# Substitutions in a minibinder against an Actinomycetes UspA domain-containing protein

The target is a UspA domain-containing protein from Actinomycetes.

Target sequence: MAVMVWINPAAAWESAVDAVAGMAFEEIVLLLVTEGGGAAAPDTLTGLLGPAGHEPGEAFAGVEEEQAAALFDEAEARMGRPVRRLWERGVPEHEVVTAASGADLLVCVRDGAPGLPGPDSLGPATRFVVDHAPCGVLLVWPGDRSPRGEG

Starting binder sequence: GEYRFSLNGLTLTMRLTDDTVDISFSFRYSADAARFALMLLKTLARKIREAFGIDVDFDYDRRTNTLIGRWRDRRGRPRTHTHRLPRQ

Every structure and outcome here is a computed prediction, with no laboratory measurement behind it.

## The binder's helix and adjoining loops

The first variant carries Phe5→Met, Phe36→Tyr and Ala51→Phe, and its interface is predicted to be less stable than that of the parent, the starting design. On the binder's first strand, Met5 keeps target Val63 but loses Gly38 and Phe60. In the helix, Tyr36 trades packing on target Pro9 and Gln67 for hydrogen bonds to Trp13, Glu14 and Glu74, while Phe51 adds contact with target Glu58. Binder Asn8 also loses a hydrogen bond to the target's Glu35 backbone. The new contacts apparently do not make up for those lost.

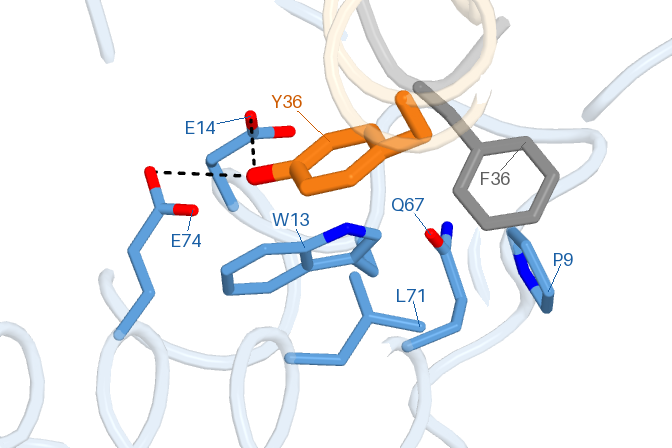
Phe36→Tyr near target Pro9, Trp13, Glu14, Gln67, Leu71 and Glu74, with the old side chain gray, the new one orange and target residues blue. In every panel, a dashed line is a polar contact in that particular model; the description keeps to bonds found in a majority of the models.

The computed effect of Asn8→Ala, Arg28→Trp and Ala33→His on binding is strongly unfavorable. No reliable pose emerges. In the parent, these loop residues supply hydrogen bonds to target Glu35, a salt bridge to the same glutamate and packing on target Ala10, respectively. Any of the three changes could be responsible.

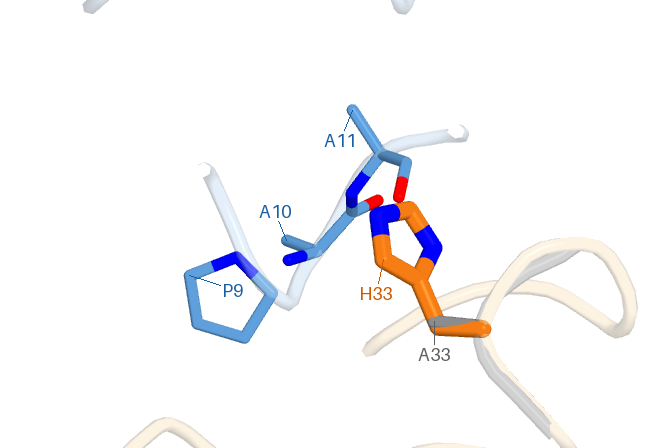
Ala33→His beside target Pro9, Ala10 and Ala11, with the variant laid onto the parent's pose.

Introducing Tyr3→Phe, Asp32→Glu, Lys47→Leu and Ala51→Ile lowers the predicted affinity. The binder shifts, and Phe3, Leu47 and Ile51 all settle against target Phe60, while Glu32 only grazes the target. Leucine cannot reproduce the Lys47 salt bridge to target Glu66 or its hydrogen bond to the Ala61 backbone. Extra hydrophobic contact seems a poor exchange for these polar links.

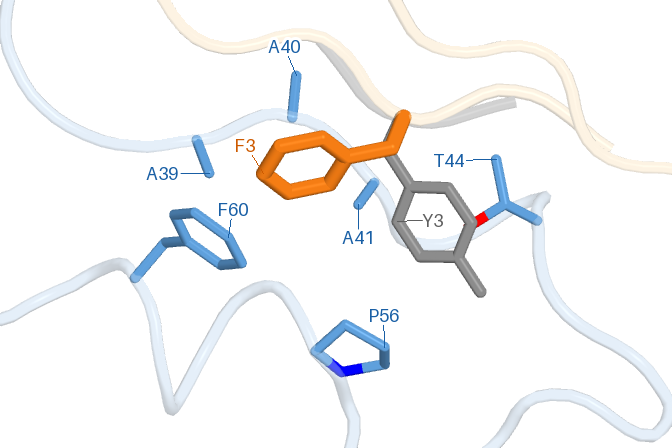
Tyr3→Phe near target Thr44, Pro56 and Phe60, with the parent laid onto the variant's pose.

With Ala33→Glu, Leu44→Met and Phe52→Gln, the modelled interface is far less stable. The complex has no dependable arrangement. In the parent, helix residue Leu44 rests on target Phe60 and Val63, Phe52 on target Ala59, and Ala33 on target Ala10. Two of these nonpolar contact residues become polar, which may contribute.

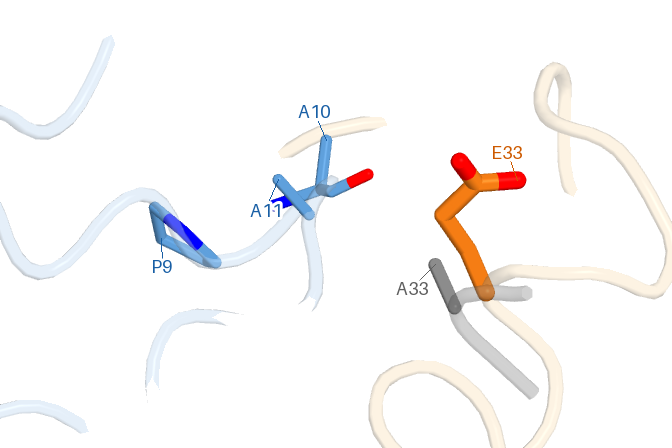
Ala33→Glu beside target Pro9, Ala10 and Ala11.

## The target's Ala59–Val63 patch and the binder's termini

Glu2→Gln, Phe5→Ala and Ile48→Val have an unfavorable predicted effect on binding. Ala5 makes no steady contact where phenylalanine reached target Gly38, Phe60 and Val63. Val48 in the helix only brushes target Phe60, and Gln2 hardly meets the target. Binder Lys47 gains contact with that phenylalanine, but the shorter side chains probably leave the hydrophobic patch poorly covered.

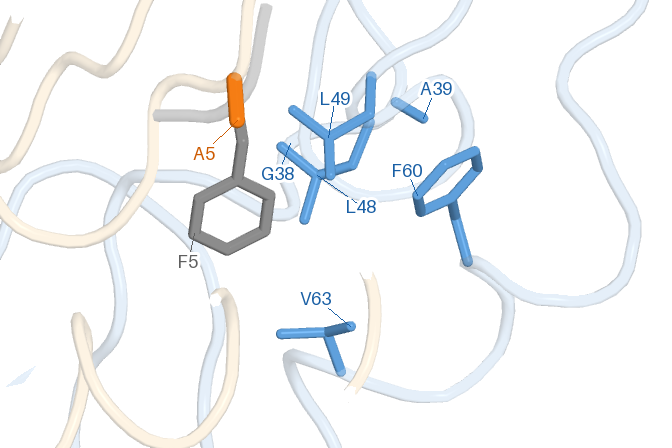
Phe5→Ala near target Gly38, Phe60 and Val63.

A variant with Tyr29→Arg, Ile48→Val, Ala51→Phe and Phe52→Glu has much lower predicted affinity. Its position on the target is unresolved. The parent's Tyr29 packs on target Ala10, Ile48 on target Phe60, and both Ala51 and Phe52 on target Ala59. Replacing two aromatic rings with charged groups plausibly suits these nonpolar surfaces badly.

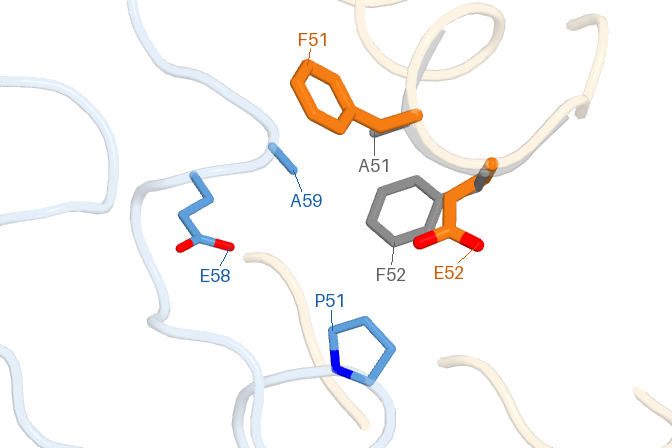
Ala51→Phe and Phe52→Glu near target Pro51, Glu58 and Ala59, with the variant laid onto the parent's pose.

After Glu2→Ala, Arg28→Gln and Gln88→Asp, the interface is predicted to be about as stable as before, and the parent is retained. Positions 2 and 88, near the binder's ends, make marginal contact at most. Gln28 loses the salt bridge to target Glu35, which suggests that this charge pair is dispensable.

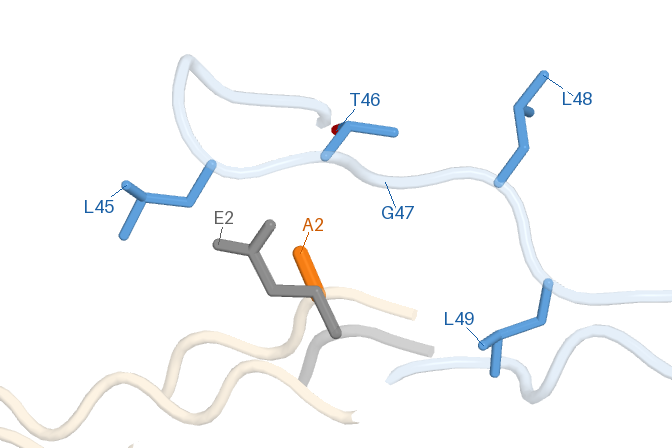
Glu2→Ala near target Leu45, Thr46, Gly47 and Leu48.

## The start and middle of the binder's helix

The modelled effect of Glu2→Asn, Ala33→Leu, Arg35→Lys and Arg62→Ile on binding is very unfavorable. No trustworthy pose is found. Binder positions 2 and 62 have no steady contacts in the parent, so suspicion falls on the other two. Leucine may crowd target Ala10, and lysine, though still positive, may not span target Glu14 and Glu74 as Arg35 does.

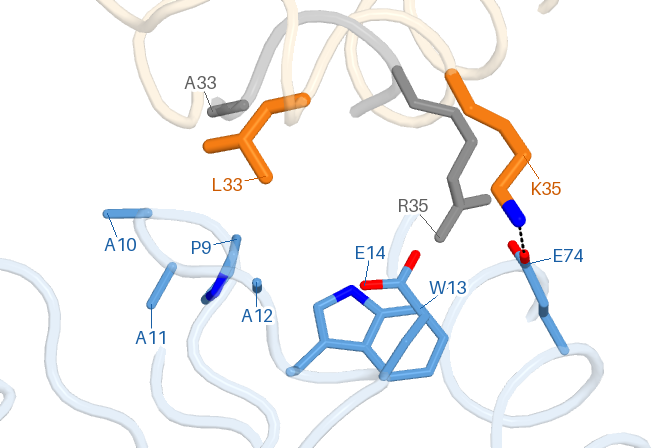
Arg35→Lys and Ala33→Leu near target Ala10, Trp13, Glu14 and Glu74.

Introducing Glu2→Ser, Arg35→Gln and Leu44→Lys sharply reduces the predicted affinity. The binder's placement is again uncertain. Gln35 lacks the charge for the salt bridges to target Glu14 and Glu74, and Lys44 puts a charge where leucine meets target Phe60 and Val63. Either change could account for the loss.

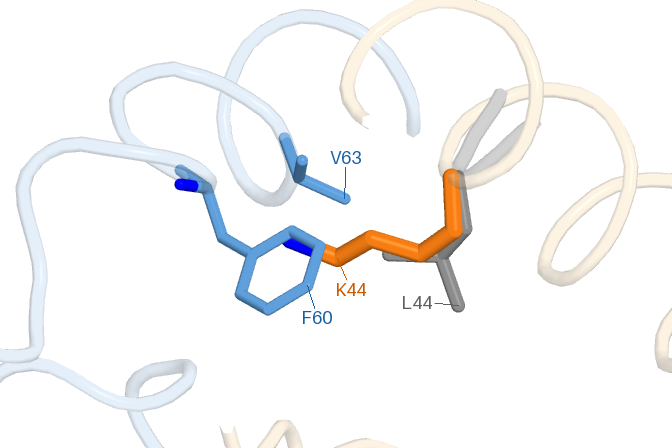
Leu44→Lys beside target Phe60 and Val63, with the variant laid onto the parent's pose.

The interface after Ala33→Leu, Leu44→Tyr and Arg62→Gln is predicted to be much less stable. There is no credible pose to inspect. Both substituted contact residues grow, one against target Ala10 and the other against target Phe60 and Val63. Poor steric fit is a possible cause, although the two sites cannot be separated.

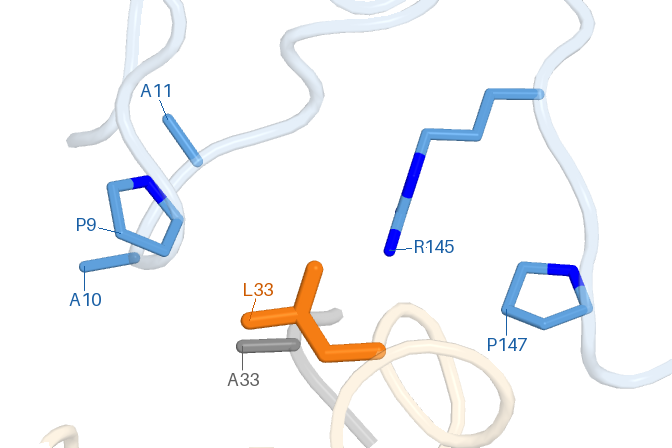
Ala33→Leu near target Pro9, Ala10, Ala11 and Arg145.

Phe5→Trp, Leu12→Glu, Ala33→Leu and Phe36→Tyr together are computed to be highly unfavorable for binding. The variant does not dock convincingly. Trp5 enlarges a ring that lies on target Phe60 and Val63, and Glu12 puts a charge on the binder's second strand, at the fringe of that patch. Leu33 recurs as well, so the result says little about Tyr36.

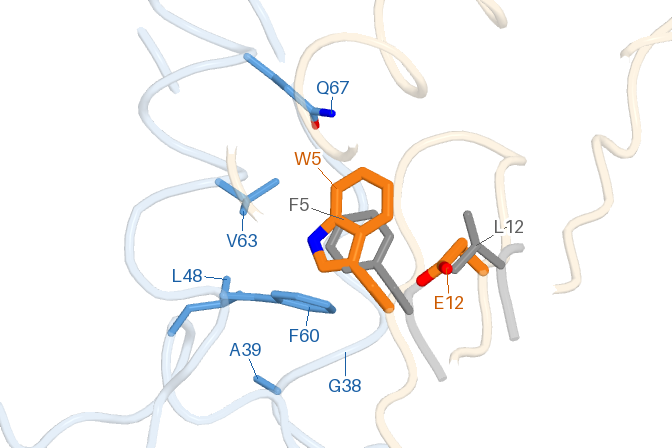
Phe5→Trp and Leu12→Glu near target Gly38, Phe60, Val63 and Gln67.

## Around target Gln67

Introducing Leu7→Tyr, Phe36→Val and Leu40→Met lowers the modelled affinity. Tyr7, on the first strand, extends from target Glu64 to Thr34 and Gln67, and the Met40 backbone hydrogen-bonds to that glutamine. Val36, however, retains only target Pro9, giving up Gln67 and Leu71. Binder Asn8 also loses a hydrogen bond to the target's Glu35 backbone. These losses may outweigh the gains.

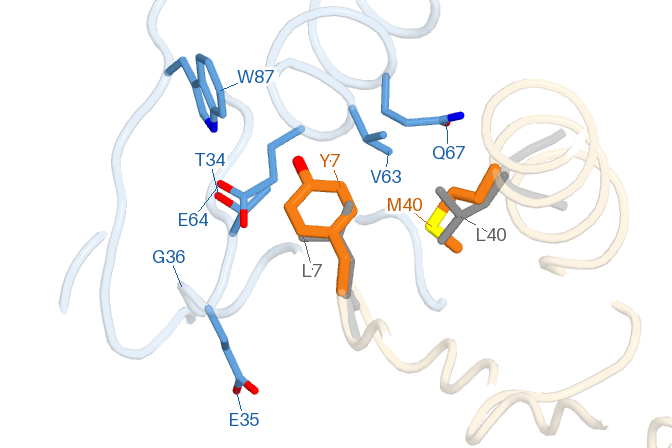
Leu7→Tyr and Leu40→Met near target Thr34, Glu64 and Gln67.

With Phe36→Tyr, Ala51→Ser and Gln88→Asn, the predicted interface is more stable, and this variant becomes the parent. Tyr36 packs on target Pro9 and Leu71, without the hydrogen bonds it makes in the first variant. Ser51 stays on target Ala59, and Asn88 sits more firmly against target Ala113 and Pro114. Binder Thr43 gains a hydrogen bond to target Gln67, and Lys47 gains packing on target Phe60. The benefit cannot be assigned to one substitution, and Tyr36 also occurs in two poorer variants.

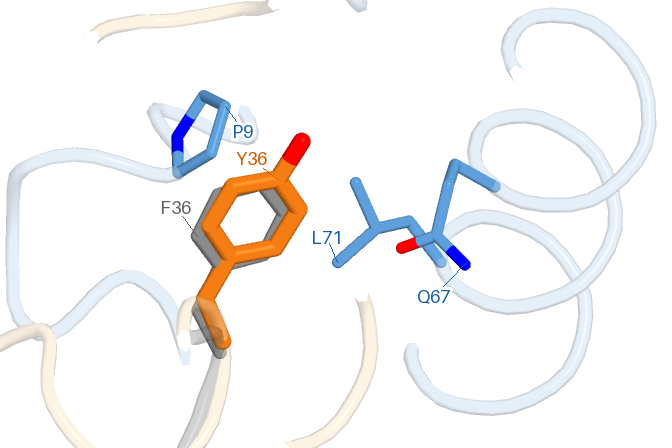
Phe36→Tyr among target Pro9, Gln67 and Leu71.

Against this parent, Phe5→Tyr, Leu40→Met and Arg46→Met have a strongly unfavorable predicted effect on binding. The pose moves, with Tyr5 leaving target Phe60 and hydrogen-bonding to Gln67. Met40 adds a backbone hydrogen bond to that glutamine, but binder Leu7 loses its packing there and Thr43 its hydrogen bond. Met46 also gives up the helix's Arg46 salt bridge to target Glu66. Losing both ring packing and a charge pair plausibly explains the decline.

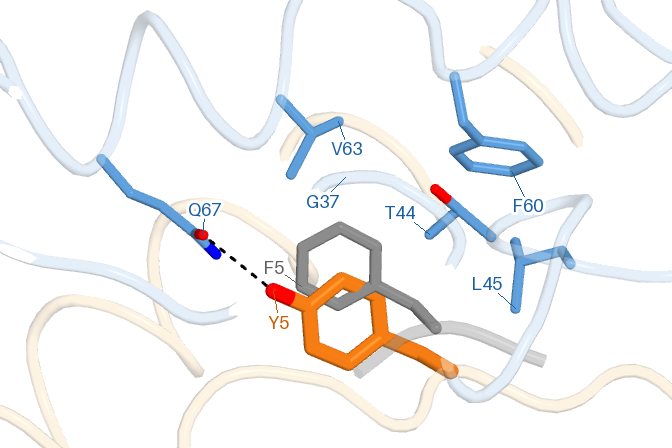
Phe5→Tyr near target Phe60, Val63 and Gln67.

## The binder's first strand and the target's glutamates

Introducing Glu2→Val, Ser6→Thr, Asn8→Asp and Met39→Arg raises the predicted affinity, and all four are carried into the new parent. Val2 makes no steady contact. Thr6 keeps the backbone pairing with target Gly37, and Asp8 keeps the contacts with target Thr34 and Glu35. The clearest change is in the helix, where Arg39 exchanges target Leu71 for Ala70, stays on Gln67 and forms a salt bridge with Glu74. Binder Tyr36 gains contacts with target Gln67 as Thr43 loses its hydrogen bond there. The added charge pair is a likely contributor, though it is not tested alone.

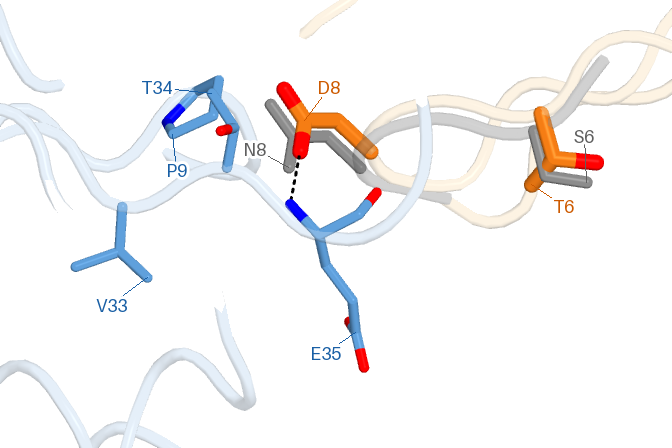
Asn8→Asp and Ser6→Thr near target Val33, Thr34 and Glu35.

After Arg4→Gln, Thr6→Ile, Leu40→Gln and Asn88→Phe, the computed interface is far less stable. No well-defined complex forms. In the parent, Arg4 and Asn88 are peripheral, and Thr6 binds through its backbone, which isoleucine could in principle still do. Making Leu40 polar may disturb its packing on target Gln67, but the contacts do not settle the cause.

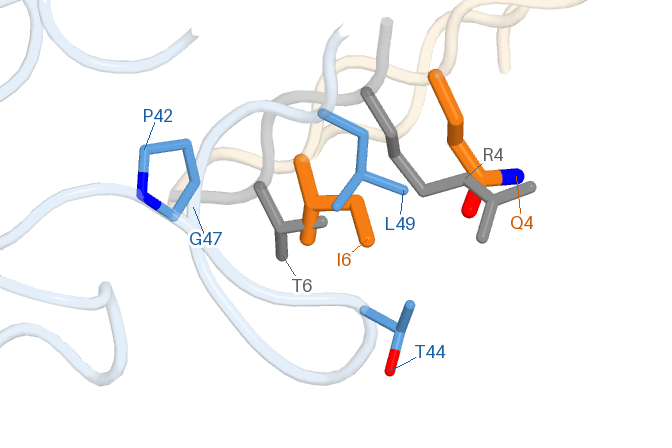
Thr6→Ile and Arg4→Gln near target Pro42, Thr44, Gly47 and Leu49.

Asp8→Asn, Ser26→Thr and Ser51→Ala have essentially no predicted effect on binding, so the parent stays. Asn8 matches the aspartate's contacts with target Thr34 and Glu35, Ala51 still meets target Ala59, and Thr26 on the third strand makes no steady contact. The hydrogen bond to target Gln67 passes from binder Tyr36 back to Thr43. Reversing two earlier substitutions at no evident cost suggests that neither Asp8 nor Ser51 drives the earlier gains.

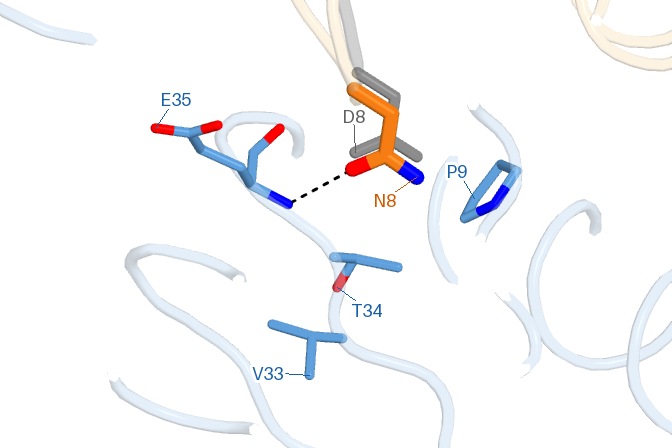
Asp8→Asn near target Val33, Thr34 and Glu35.

Introducing Leu7→Gln, Arg39→Gln and Thr43→Ile greatly lowers the predicted affinity. Gln7 keeps target Glu64 but loses Gly37 and Gln67. Gln39 offers target Glu74 a hydrogen bond in place of a salt bridge and no longer packs on Gln67 or Ala70. Ile43 adds contact with target Glu66 and Gln67, while binder Tyr36 loses its backbone hydrogen bond to the latter. The lost packing and charge pairing probably both matter.

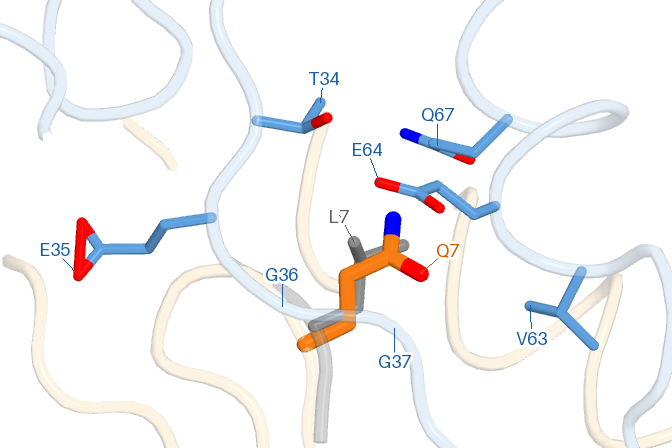
Leu7→Gln near target Gly37, Glu64 and Gln67.

## The complete interface

The best design carries Glu2→Val, Ser6→Thr, Asn8→Asp, Phe36→Tyr, Met39→Arg, Ala51→Ser and Gln88→Asn. It is predicted to bind far better than the starting design, and its interface is modelled with confidence.

Final binder sequence: GVYRFTLDGLTLTMRLTDDTVDISFSFRYSADAARYALRLLKTLARKIRESFGIDVDFDYDRRTNTLIGRWRDRRGRPRTHTHRLPRN

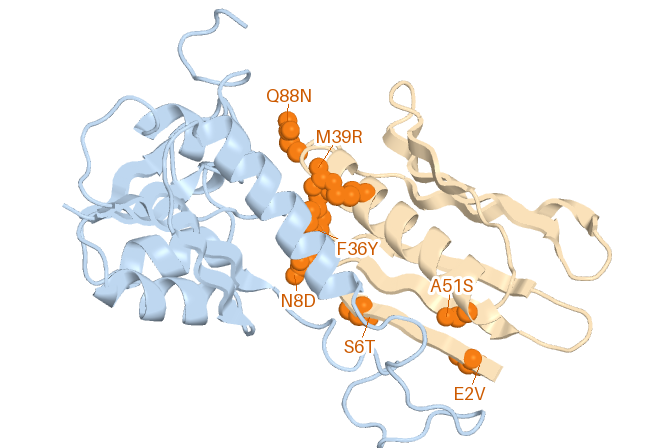
The whole final complex, with the target pale blue, the binder pale orange and side chains that differ from the start as orange spheres.

Because every variant combines substitutions, the preferences at single positions are inferences. The predictions favor hydrophobic cover of target Phe60 and Val63 by binder Phe5, Leu44 and Ile48, with Phe52 on target Ala59. Shape appears to matter, since even the conservative replacements tried at these positions occur only in poorer variants. Binder Leu7 and Leu40 pack on target Gln67, and an aromatic ring at position 36 spans target Pro9 and Leu71.

Around this core, the predictions favor long, positive side chains. Binder Arg35 pairs with target Glu14 and Glu74, Arg39 with Glu74, and Arg46 with Glu66, while Lys47 reaches the target's Ala61 backbone. The first strand and its loop hydrogen-bond to the backbone of target Gly37 and Glu35, with serine or threonine at binder position 6 and asparagine or aspartate at position 8. Small residues appear to suit binder position 33 against target Ala10 and position 51 against target Ala59. Positions 2 and 28 seem more tolerant.

The predictions argue against enlarging binder Ala33 or residue 51, trimming the hydrophobic core or placing charges in it, and neutralizing the basic residues of the helix.